Student: The target is a nucleotidyltransferase family protein from Bacteroidota, possibly one domain of it, and the binder is a nanobody.

Target: MLHPILQHKLPEVVAICKQHRVKQLYAFGSVCTDKFDSESDIDFIISFDDLYFDDYADNYFSLESQLSKTLGRNIDLVTDRTIQNPFFRKVIEKTKTPIYE

Starting design: EVQLVESGGGLVQAGGSLRLFCAASGFTFRLKPDAWLRQAPGKRREWVALILPFGDTFYADSVKDRFTISRDNAKNTVSLQMNSLKPEDTAIYFCARRYRNAQLLWGQGTQVTVSS

The predicted pose of the binder on its target:
Amino acid sequence: MLHPILQHKLPEVVAICKQHRVKQLYAFGSVCTDKFDSESDIDFIISFDDLYFDDYADNYFSLESQLSKTLGRNIDLVTDRTIQNPFFRKVIEKTKTPIYE
Amino acid sequence: EVQLVESGGGLVQAGGSLRLFCAASGFTFRLKPDAWLRQAPGKRREWVALILPFGDTFYADSVKDRFTISRDNAKNTVSLQMNSLKPEDTAIYFCARRYRNAQLLWGQGTQVTVSS
């Protein structure tokens, strides 16, 4: 289940996703487990609707910034293309939790 | 205290190539996105290329197939290979990196001038 740091801010996270044309957002890793601690980053898997490059870059950086400010933690955004890596796929599939679709 | 330093710019003939480098000083490398931007005289700064922490790359349409962004984690550097340069590529080129707490840092830039 989601750690309270993320659970308590879900409405704000969803609003940020809508503002950035996010297609899907999943949490994964320690924030989805009992192992989340004061040193942990918050890890997300992200996909955007089809965007031109300029919009993609602006959305990626702005989204990361706003999520980090809202959650008070360092944010790692992993794209759909990275999920194809077998190492990260295994980690993601064990802990993946839907946040926005 | 934390600086990004661009290098590798210069004057080059149309059709030529240049390789830009971005080195970070004053902080430890982390797996964060890196980018190149450029600004021509009298124009707005525009994104040129983006490399994400796990290696995905994205490019502006105007440079696609001609420019390549890459990162060397061992040297803590990001580079931009620019081939088939056109006069329209004349600009100051800046690298940008995400720093801790969602700070975006960028350097003072390196001039690229492409003569026709």
């Amino acid at each position: 289940m989601l750690h309270p740091i993320l659970q308590h801010k879900l409405p704000e996270v969803v609003a940020i996703c809508k503002q950035h044309r996010v297609k899907q957002l999943y949490a994964f890793g320690s924030v989805c487990t009992d192992k989340f601690d004061s040193e942990s980053d918050i890890d997300f898997i992200i996909s955007f609707d089809d965007l031109y490059f300029d919009d993609y870059a602006d959305n990626y950086f702005s989204l990361e910034s706003q999520l980090s400010k809202t959650l008070g933690r360092n944010i790692d955004l992993v794209t759909d293309r990275t999920i194809q890596n077998p190492f990260f796929r295994k980690v993601i599939e064990k802990t993946k939790t839907p946040i926005y679709e | 205290e934390v600086q990004l330093v661009e290098s590798g710019g210069g004057l080059v003939q149309a059709g030529g190539s240049l390789r830009l480098f971005c080195a970070a000083s004053g902080f430890t490398f982390r797996l964060k996105p890196d980018a190149w931007l450029r600004q021509a005289p009298g124009k707005r700064r525009e994104w040129v290329a983006l490399i994400l922490p796990f290696g995905d790359t994205f490019y502006a349409d105007s440079v696609k197939d001609r420019f390549t962004i890459s990162r060397d984690n061992a040297k803590n550097t990001v580079s931009l290979q620019m081939n088939s340069l056109k006069p329209e590529d004349t600009a100051i080129y800046f690298c940008a990196r995400r720093y801790r707490n969602a700070q975006l840092l960028w350097g003072q830039g390196t001039q690229v001038t492409v003569s026709s």

How does this design sit on the target?

Tutor: It has no reliably placed binding position. All structures and binding effects here are computed, so none should be taken as a laboratory result. Numbering runs sequentially along each chain, without an antibody scheme. Each variant is compared with the parent sequence, the best design so far.

Student: What does F58R in CDR2 do?

Tutor: Predicted binding is much stronger. The nanobody now settles into place, with its Arg58 against the target's Phe53 and Tyr56. Arginine can lie along aromatic rings while keeping its charged tip wet, which may outweigh repulsion from the target's nearby Arg81. This becomes the parent sequence.

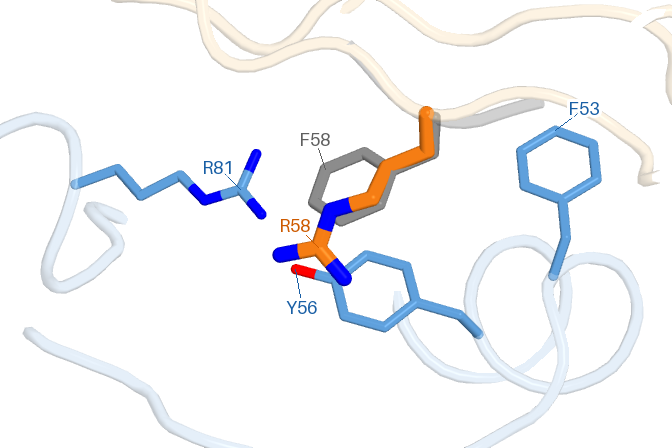
F58R near target Phe53, Tyr56 and Arg81, with the old side chain gray, the new one orange and target residues blue. The close-ups each come from a single predicted structure, whose polar contacts are dashed; the description keeps to bonds found in a majority of the models.

Student: How about Y59R in CDR2 with N101V in CDR3?

Tutor: Predicted binding is essentially unchanged, so neither is kept. Binder position 59 only grazes the target's Phe53 with either side chain. Val101 keeps asparagine's contact with target Ser68 and adds Lys69, to no evident benefit.

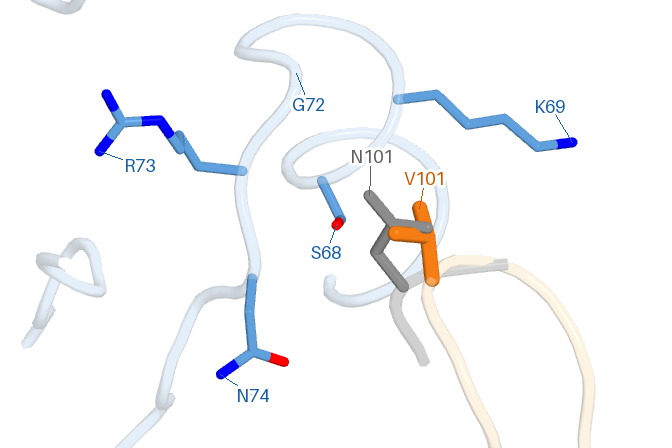
N101V beside target Ser68, Lys69 and Gly72 to Asn74.

Student: And R58F together with R100G?

Tutor: Predicted binding is weaker, and the parent sequence stays. The binder's Phe58 still meets target Phe53 and Tyr56, while position 100 makes only glancing contact either way. Binder Arg98 loses a hydrogen bond to the target's Phe61 backbone. The direction agrees with the earlier gain from Arg58, though the glycine may contribute.

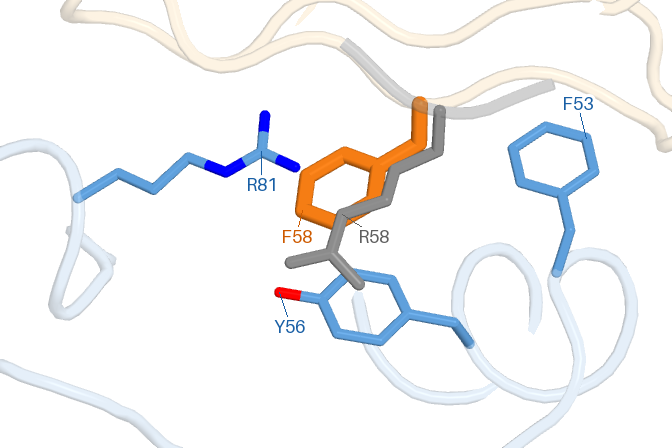
R58F with target Phe53, Tyr56 and Arg81.

Student: What comes of R30N, L50E and F54Y?

Tutor: They make predicted binding much weaker, leaving no dependable pose, and are dropped. In the parent sequence, Arg30 has no lasting contact, Leu50 rests on target Phe53, Tyr56 and Phe61, and Phe54 on target Val78, Thr82 and Phe88. A charged glutamate among aromatic rings is a plausible cause, but it is not tested alone.

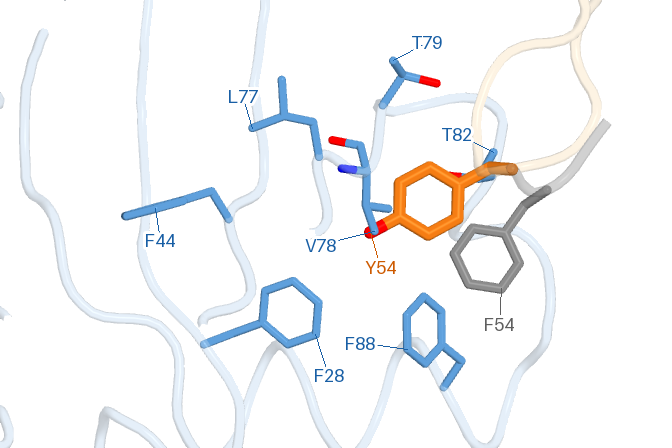
F54Y, laid onto the parent sequence's pose, with target residues including Val78, Thr82 and Phe88.

Student: What about L50R with Y59R?

Tutor: Again predicted binding is much weaker, with no settled pose, and neither is kept. Y59R was tolerated alongside N101V, so suspicion falls on binder position 50. The target's aromatic patch there probably accommodates either charge poorly.

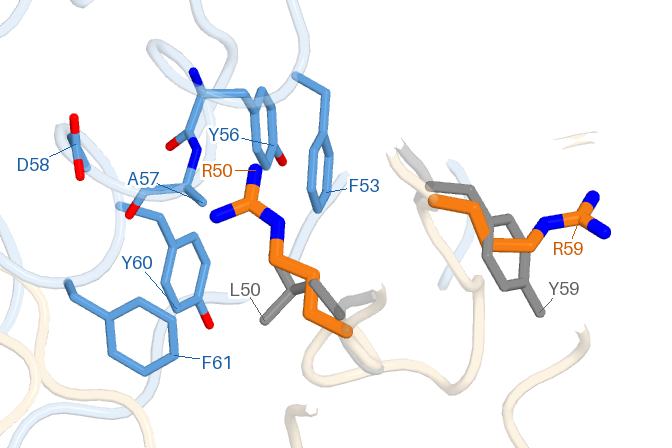
L50R and Y59R, laid onto the parent sequence's pose, near target Phe53, Tyr56 and Phe61.

Student: What does N101L do alone?

Tutor: It leaves predicted binding about level and is not adopted. The binder's Leu101 touches target Arg73 as well as Ser68, and its Ala102 reaches target Lys69. However, binder Lys32 loses a hydrogen bond to target Asn74, so gains and losses may cancel.

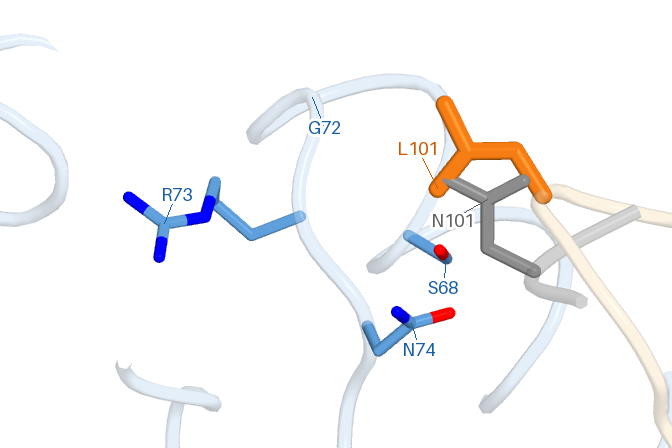
N101L beside target Ser68, Gly72, Arg73 and Asn74.

Student: And P53L with F54Y, both in CDR2?

Tutor: Predicted binding is stronger, and both enter the parent sequence. The binder's Pro53 only brushed target Tyr60 and Leu77, whereas Leu53 lies against the strand at Asp76 and Leu77. Binder Tyr54 keeps target Val78 and Phe88 but lets go of Thr82. Binder Arg58 also gains a hydrogen bond to target Tyr56 and contact with Arg81. Leucine's longer reach may help, though the replacements cannot be credited separately.

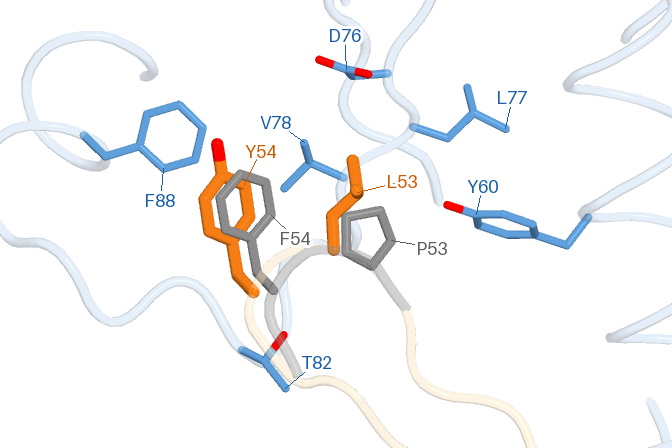
P53L and F54Y with target residues including Asp76, Leu77, Val78 and Phe88.

Student: How do A35V, Y54F and L104H fare?

Tutor: Predicted binding is much weaker, so all are discarded. Binder positions 35 and 104 still touch target Phe61, and Phe54 regains target Thr82, while binder Leu50 loses target Phe53. The contacts explain little here, though a bulkier valine and a more polar histidine might fit less well around that Phe61 ring.

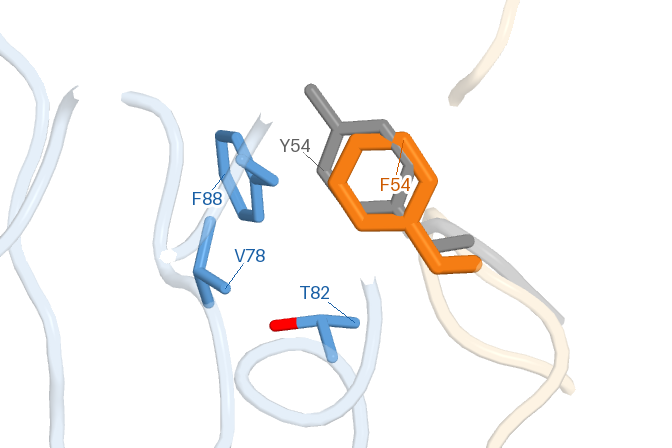
Y54F with target Val78, Thr82 and Phe88.

Student: What happens with D34T, G55D and N101L?

Tutor: Together they give stronger predicted binding and are carried forward. Binder positions 34 and 55 have no persistent target contact before or after. Leu101 lies against target Ser68, Gly72 and Arg73, where asparagine now only skimmed Ser68. Binder Leu53 gains target Val78, while Arg30 loses a salt bridge to target Asp41. Since N101L alone made little difference earlier, indirect effects or the changed parent sequence may matter.

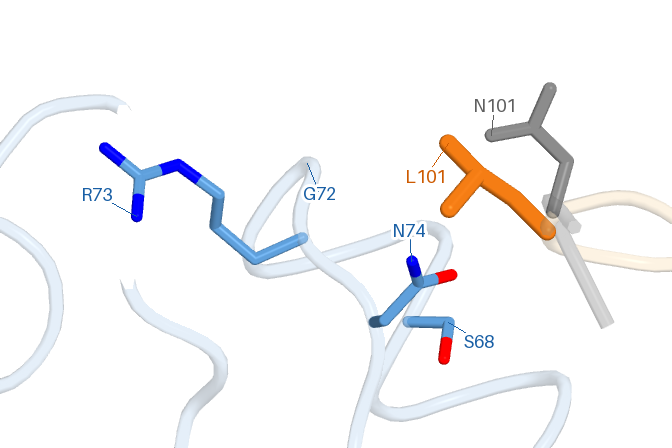
N101L with target Ser68, Gly72, Arg73 and Asn74.

Student: What about L50M by itself?

Tutor: Predicted binding is weaker, so Leu50 stays. Methionine keeps target Tyr56, Ala57 and Phe61 but trades Phe53 for Tyr60. The binder's Trp47 changes partners, losing target Phe61 and a hydrogen bond to Asp58 while gaining Tyr56 and a bond to the Phe53 backbone. Both side chains at 50 are hydrophobic, so leucine's branched shape seems to matter too.

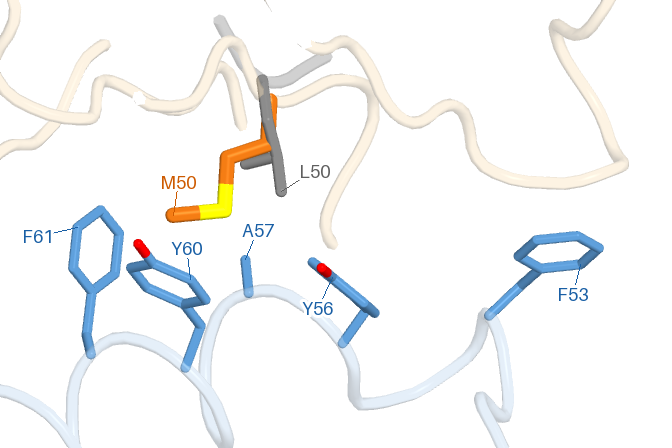
L50M among target Phe53, Tyr56, Ala57, Tyr60 and Phe61.

Student: And R58K with L104Y?

Tutor: This pair also makes predicted binding weaker and is set aside. Binder Lys58 keeps target Phe53 and Tyr56 but loses the Tyr56 hydrogen bond and the Arg81 contact. Binder Asp56 and Thr57 lose their polar links to that Arg81 too. Tyr104 stays on target Phe61 and adds a hydrogen bond to Glu64. Positive charge alone may not substitute for arginine's flat tip, though the tyrosine could share responsibility.

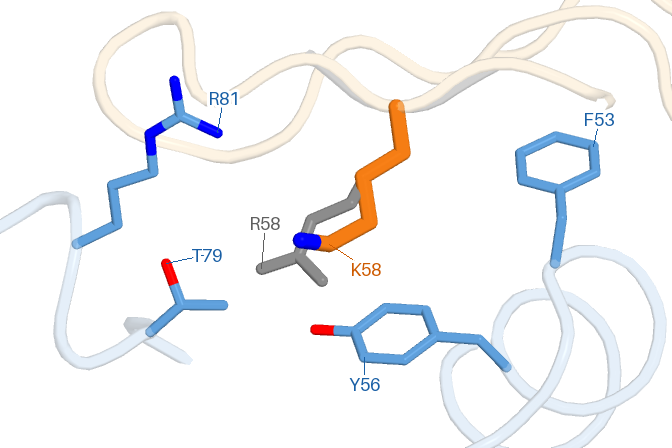
R58K with target Phe53, Tyr56, Thr79 and Arg81.

Student: What follows from L50P, Y59I and L104V?

Tutor: Much weaker predicted binding, and none is retained. Binder Pro50 loses target Tyr56 and Ala57, Val104 no longer reaches target Phe61, and Ile59 remains peripheral. Shortening both leucines probably leaves the aromatic patch poorly covered, and proline may also distort the binder's backbone.

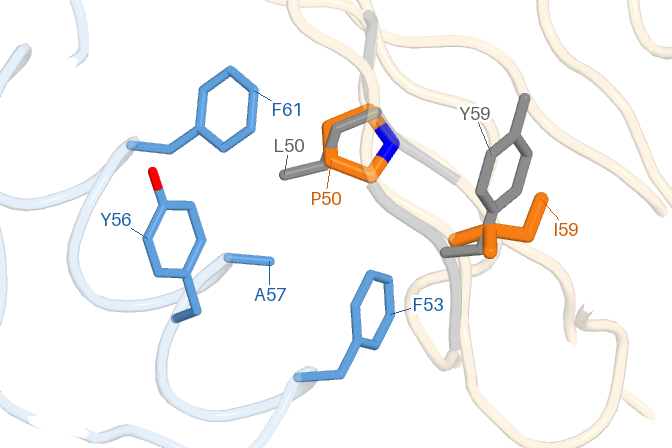
L50P and Y59I near target Phe53, Tyr56, Ala57 and Phe61.

Student: How about F29D and K32A in CDR1?

Tutor: Predicted binding is stronger, and both join the parent sequence. Binder Ala32 gives up lysine's salt bridge to target Asp76, and Asp29, replacing a phenylalanine with no steady contact, brings a like charge near it. That looks unfavorable, but binder Arg98 now pairs with Asp76 and hydrogen bonds to the target's Ile75 backbone, while the Leu101 backbone bonds to target Asn74. Removing the lysine may free Asp76 for CDR3, outweighing some lost packing on target Phe61 and Val78.

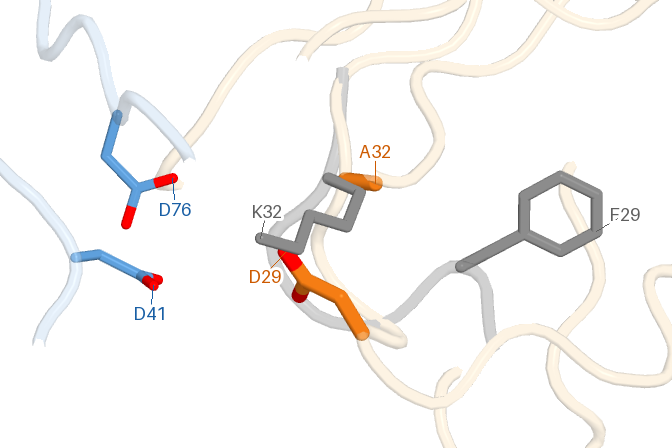
F29D and K32A with target Asp41 and Asp76.

Student: What do L52N and D56N do?

Tutor: They leave predicted binding much weaker and are not kept. The pose shifts. Binder Leu52 rested on target Tyr60, which Asn52 merely brushes. Binder Asn56 hydrogen bonds to target Thr79 and Thr82 but lacks aspartate's salt bridge to Arg81. The new bonds apparently cannot replace the lost hydrophobic contact and charge pair.

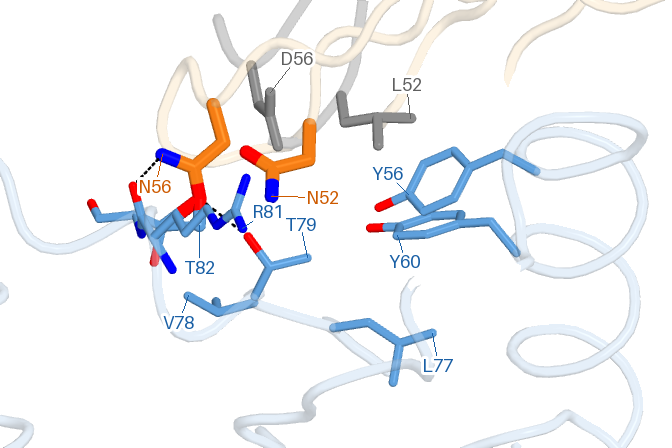
L52N and D56N with target residues including Tyr60, Thr79, Arg81 and Thr82.

Student: And L53P with R58F?

Tutor: Predicted binding becomes much weaker, so the parent sequence stands. Binder Pro53 loses leucine's firm contact with target Asp76 and Leu77. Phe58 still touches target Phe53, Tyr56 and Arg81, but cannot form the hydrogen bond to Tyr56. Both restore starting residues, and either loss could contribute.

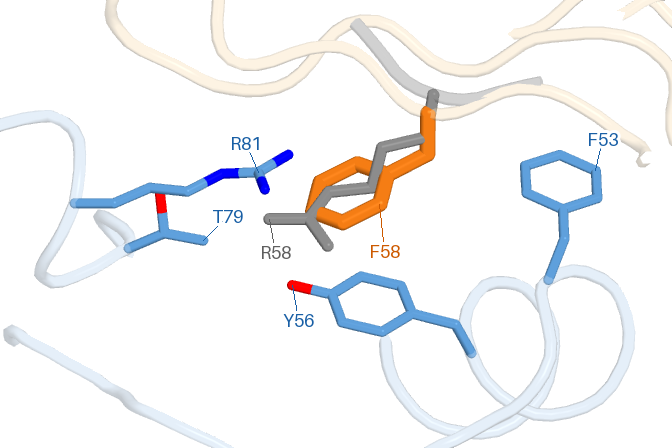
R58F beside target Phe53, Tyr56, Thr79 and Arg81.

Student: What about L52F with Y54N?

Tutor: Predicted binding is much weaker here too, and both are dropped. Binder Phe52 adds target Tyr56 and Thr79 to its Tyr60 contact. Asn54 hydrogen bonds to target Thr79 and keeps Val78 but loses Phe88, while binder Leu53 loses target Leu77. Giving up the ring against Phe88 may be costly, as may crowding from the larger residue at 52.

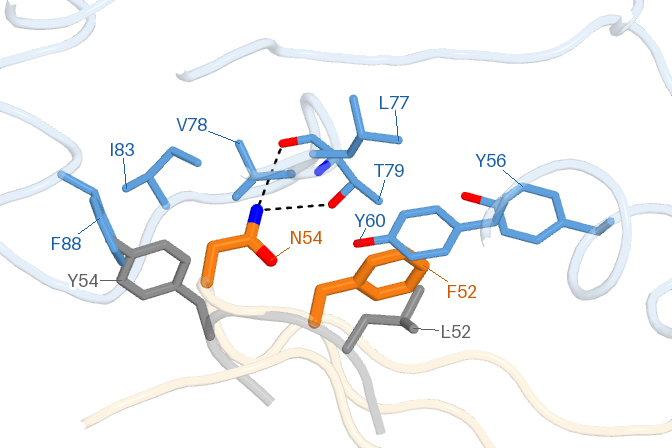
L52F and Y54N with target residues including Tyr60, Val78, Thr79 and Phe88.

Student: And L53P, R58F and R100G together?

Tutor: The result is much weaker predicted binding, and none is kept. Binder Pro53 again makes only light contact, and Phe58 lacks the bond to target Tyr56. Position 100 skims target Asn74 either way, but CDR3 loses its links to target Asn74, Ile75 and Asp76. The first two replacements were already very costly without the glycine, so its share is unclear.

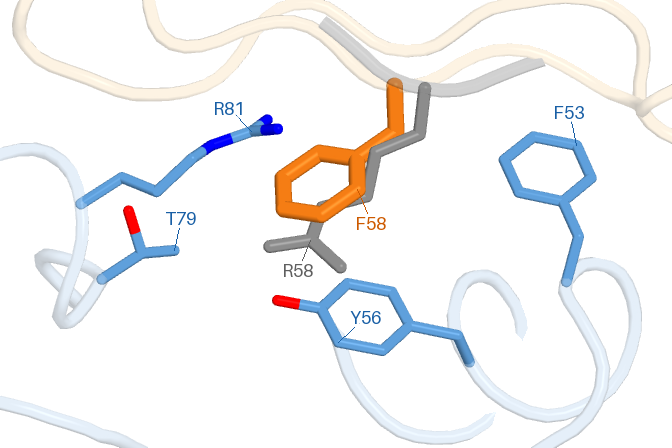
R58F near target Phe53, Tyr56, Thr79 and Arg81.

Student: Which design is best overall?

Tutor: The one carrying F29D, K32A, D34T, P53L, F54Y, G55D, F58R and N101L. Its predicted binding is much stronger than the starting design's, and its interface is modelled with confidence.

Final design: EVQLVESGGGLVQAGGSLRLFCAASGFTDRLAPTAWLRQAPGKRREWVALILLYDDTRYADSVKDRFTISRDNAKNTVSLQMNSLKPEDTAIYFCARRYRLAQLLWGQGTQVTVSS

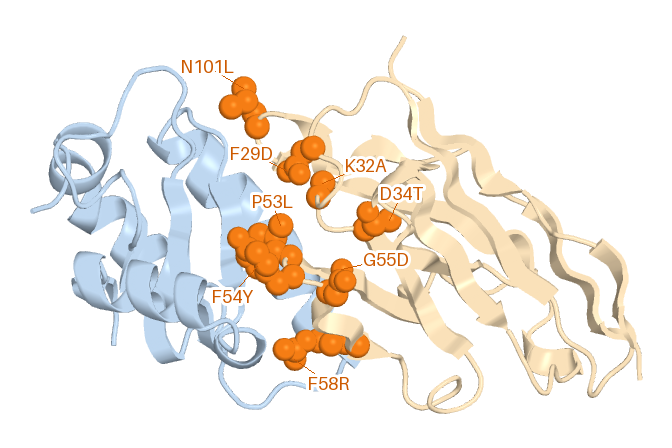
The final complex, with the target pale blue, the binder pale orange and side chains that differ from the start as orange spheres.

Student: What does this target want from a binder?

Tutor: The predictions favor hydrophobic cover for its helical patch of Phe53, Ala57, Tyr60 and Phe61, supplied by binder Pro33, Trp47 and leucines at 50, 52 and 104. Along the adjacent strand, they favor binder Leu53 against target Asp76 and Leu77, and an aromatic ring at 54 against target Val78 and Phe88.

Polar partners complete the modelled interface. Binder Arg58, the only replacement that helps when made alone, packs against and hydrogen bonds to target Tyr56. Binder Asp56 pairs with target Arg81, and binder Arg98 with target Glu64 and Asp76.

The predictions disfavor methionine at binder position 50 and, in combination with other replacements, a charge or proline there, asparagine at 52, 54 or 56, or giving up Leu53, Arg58 or Leu104. Extra hydrogen bonds do not appear to compensate when that packing and charge pairing are lost.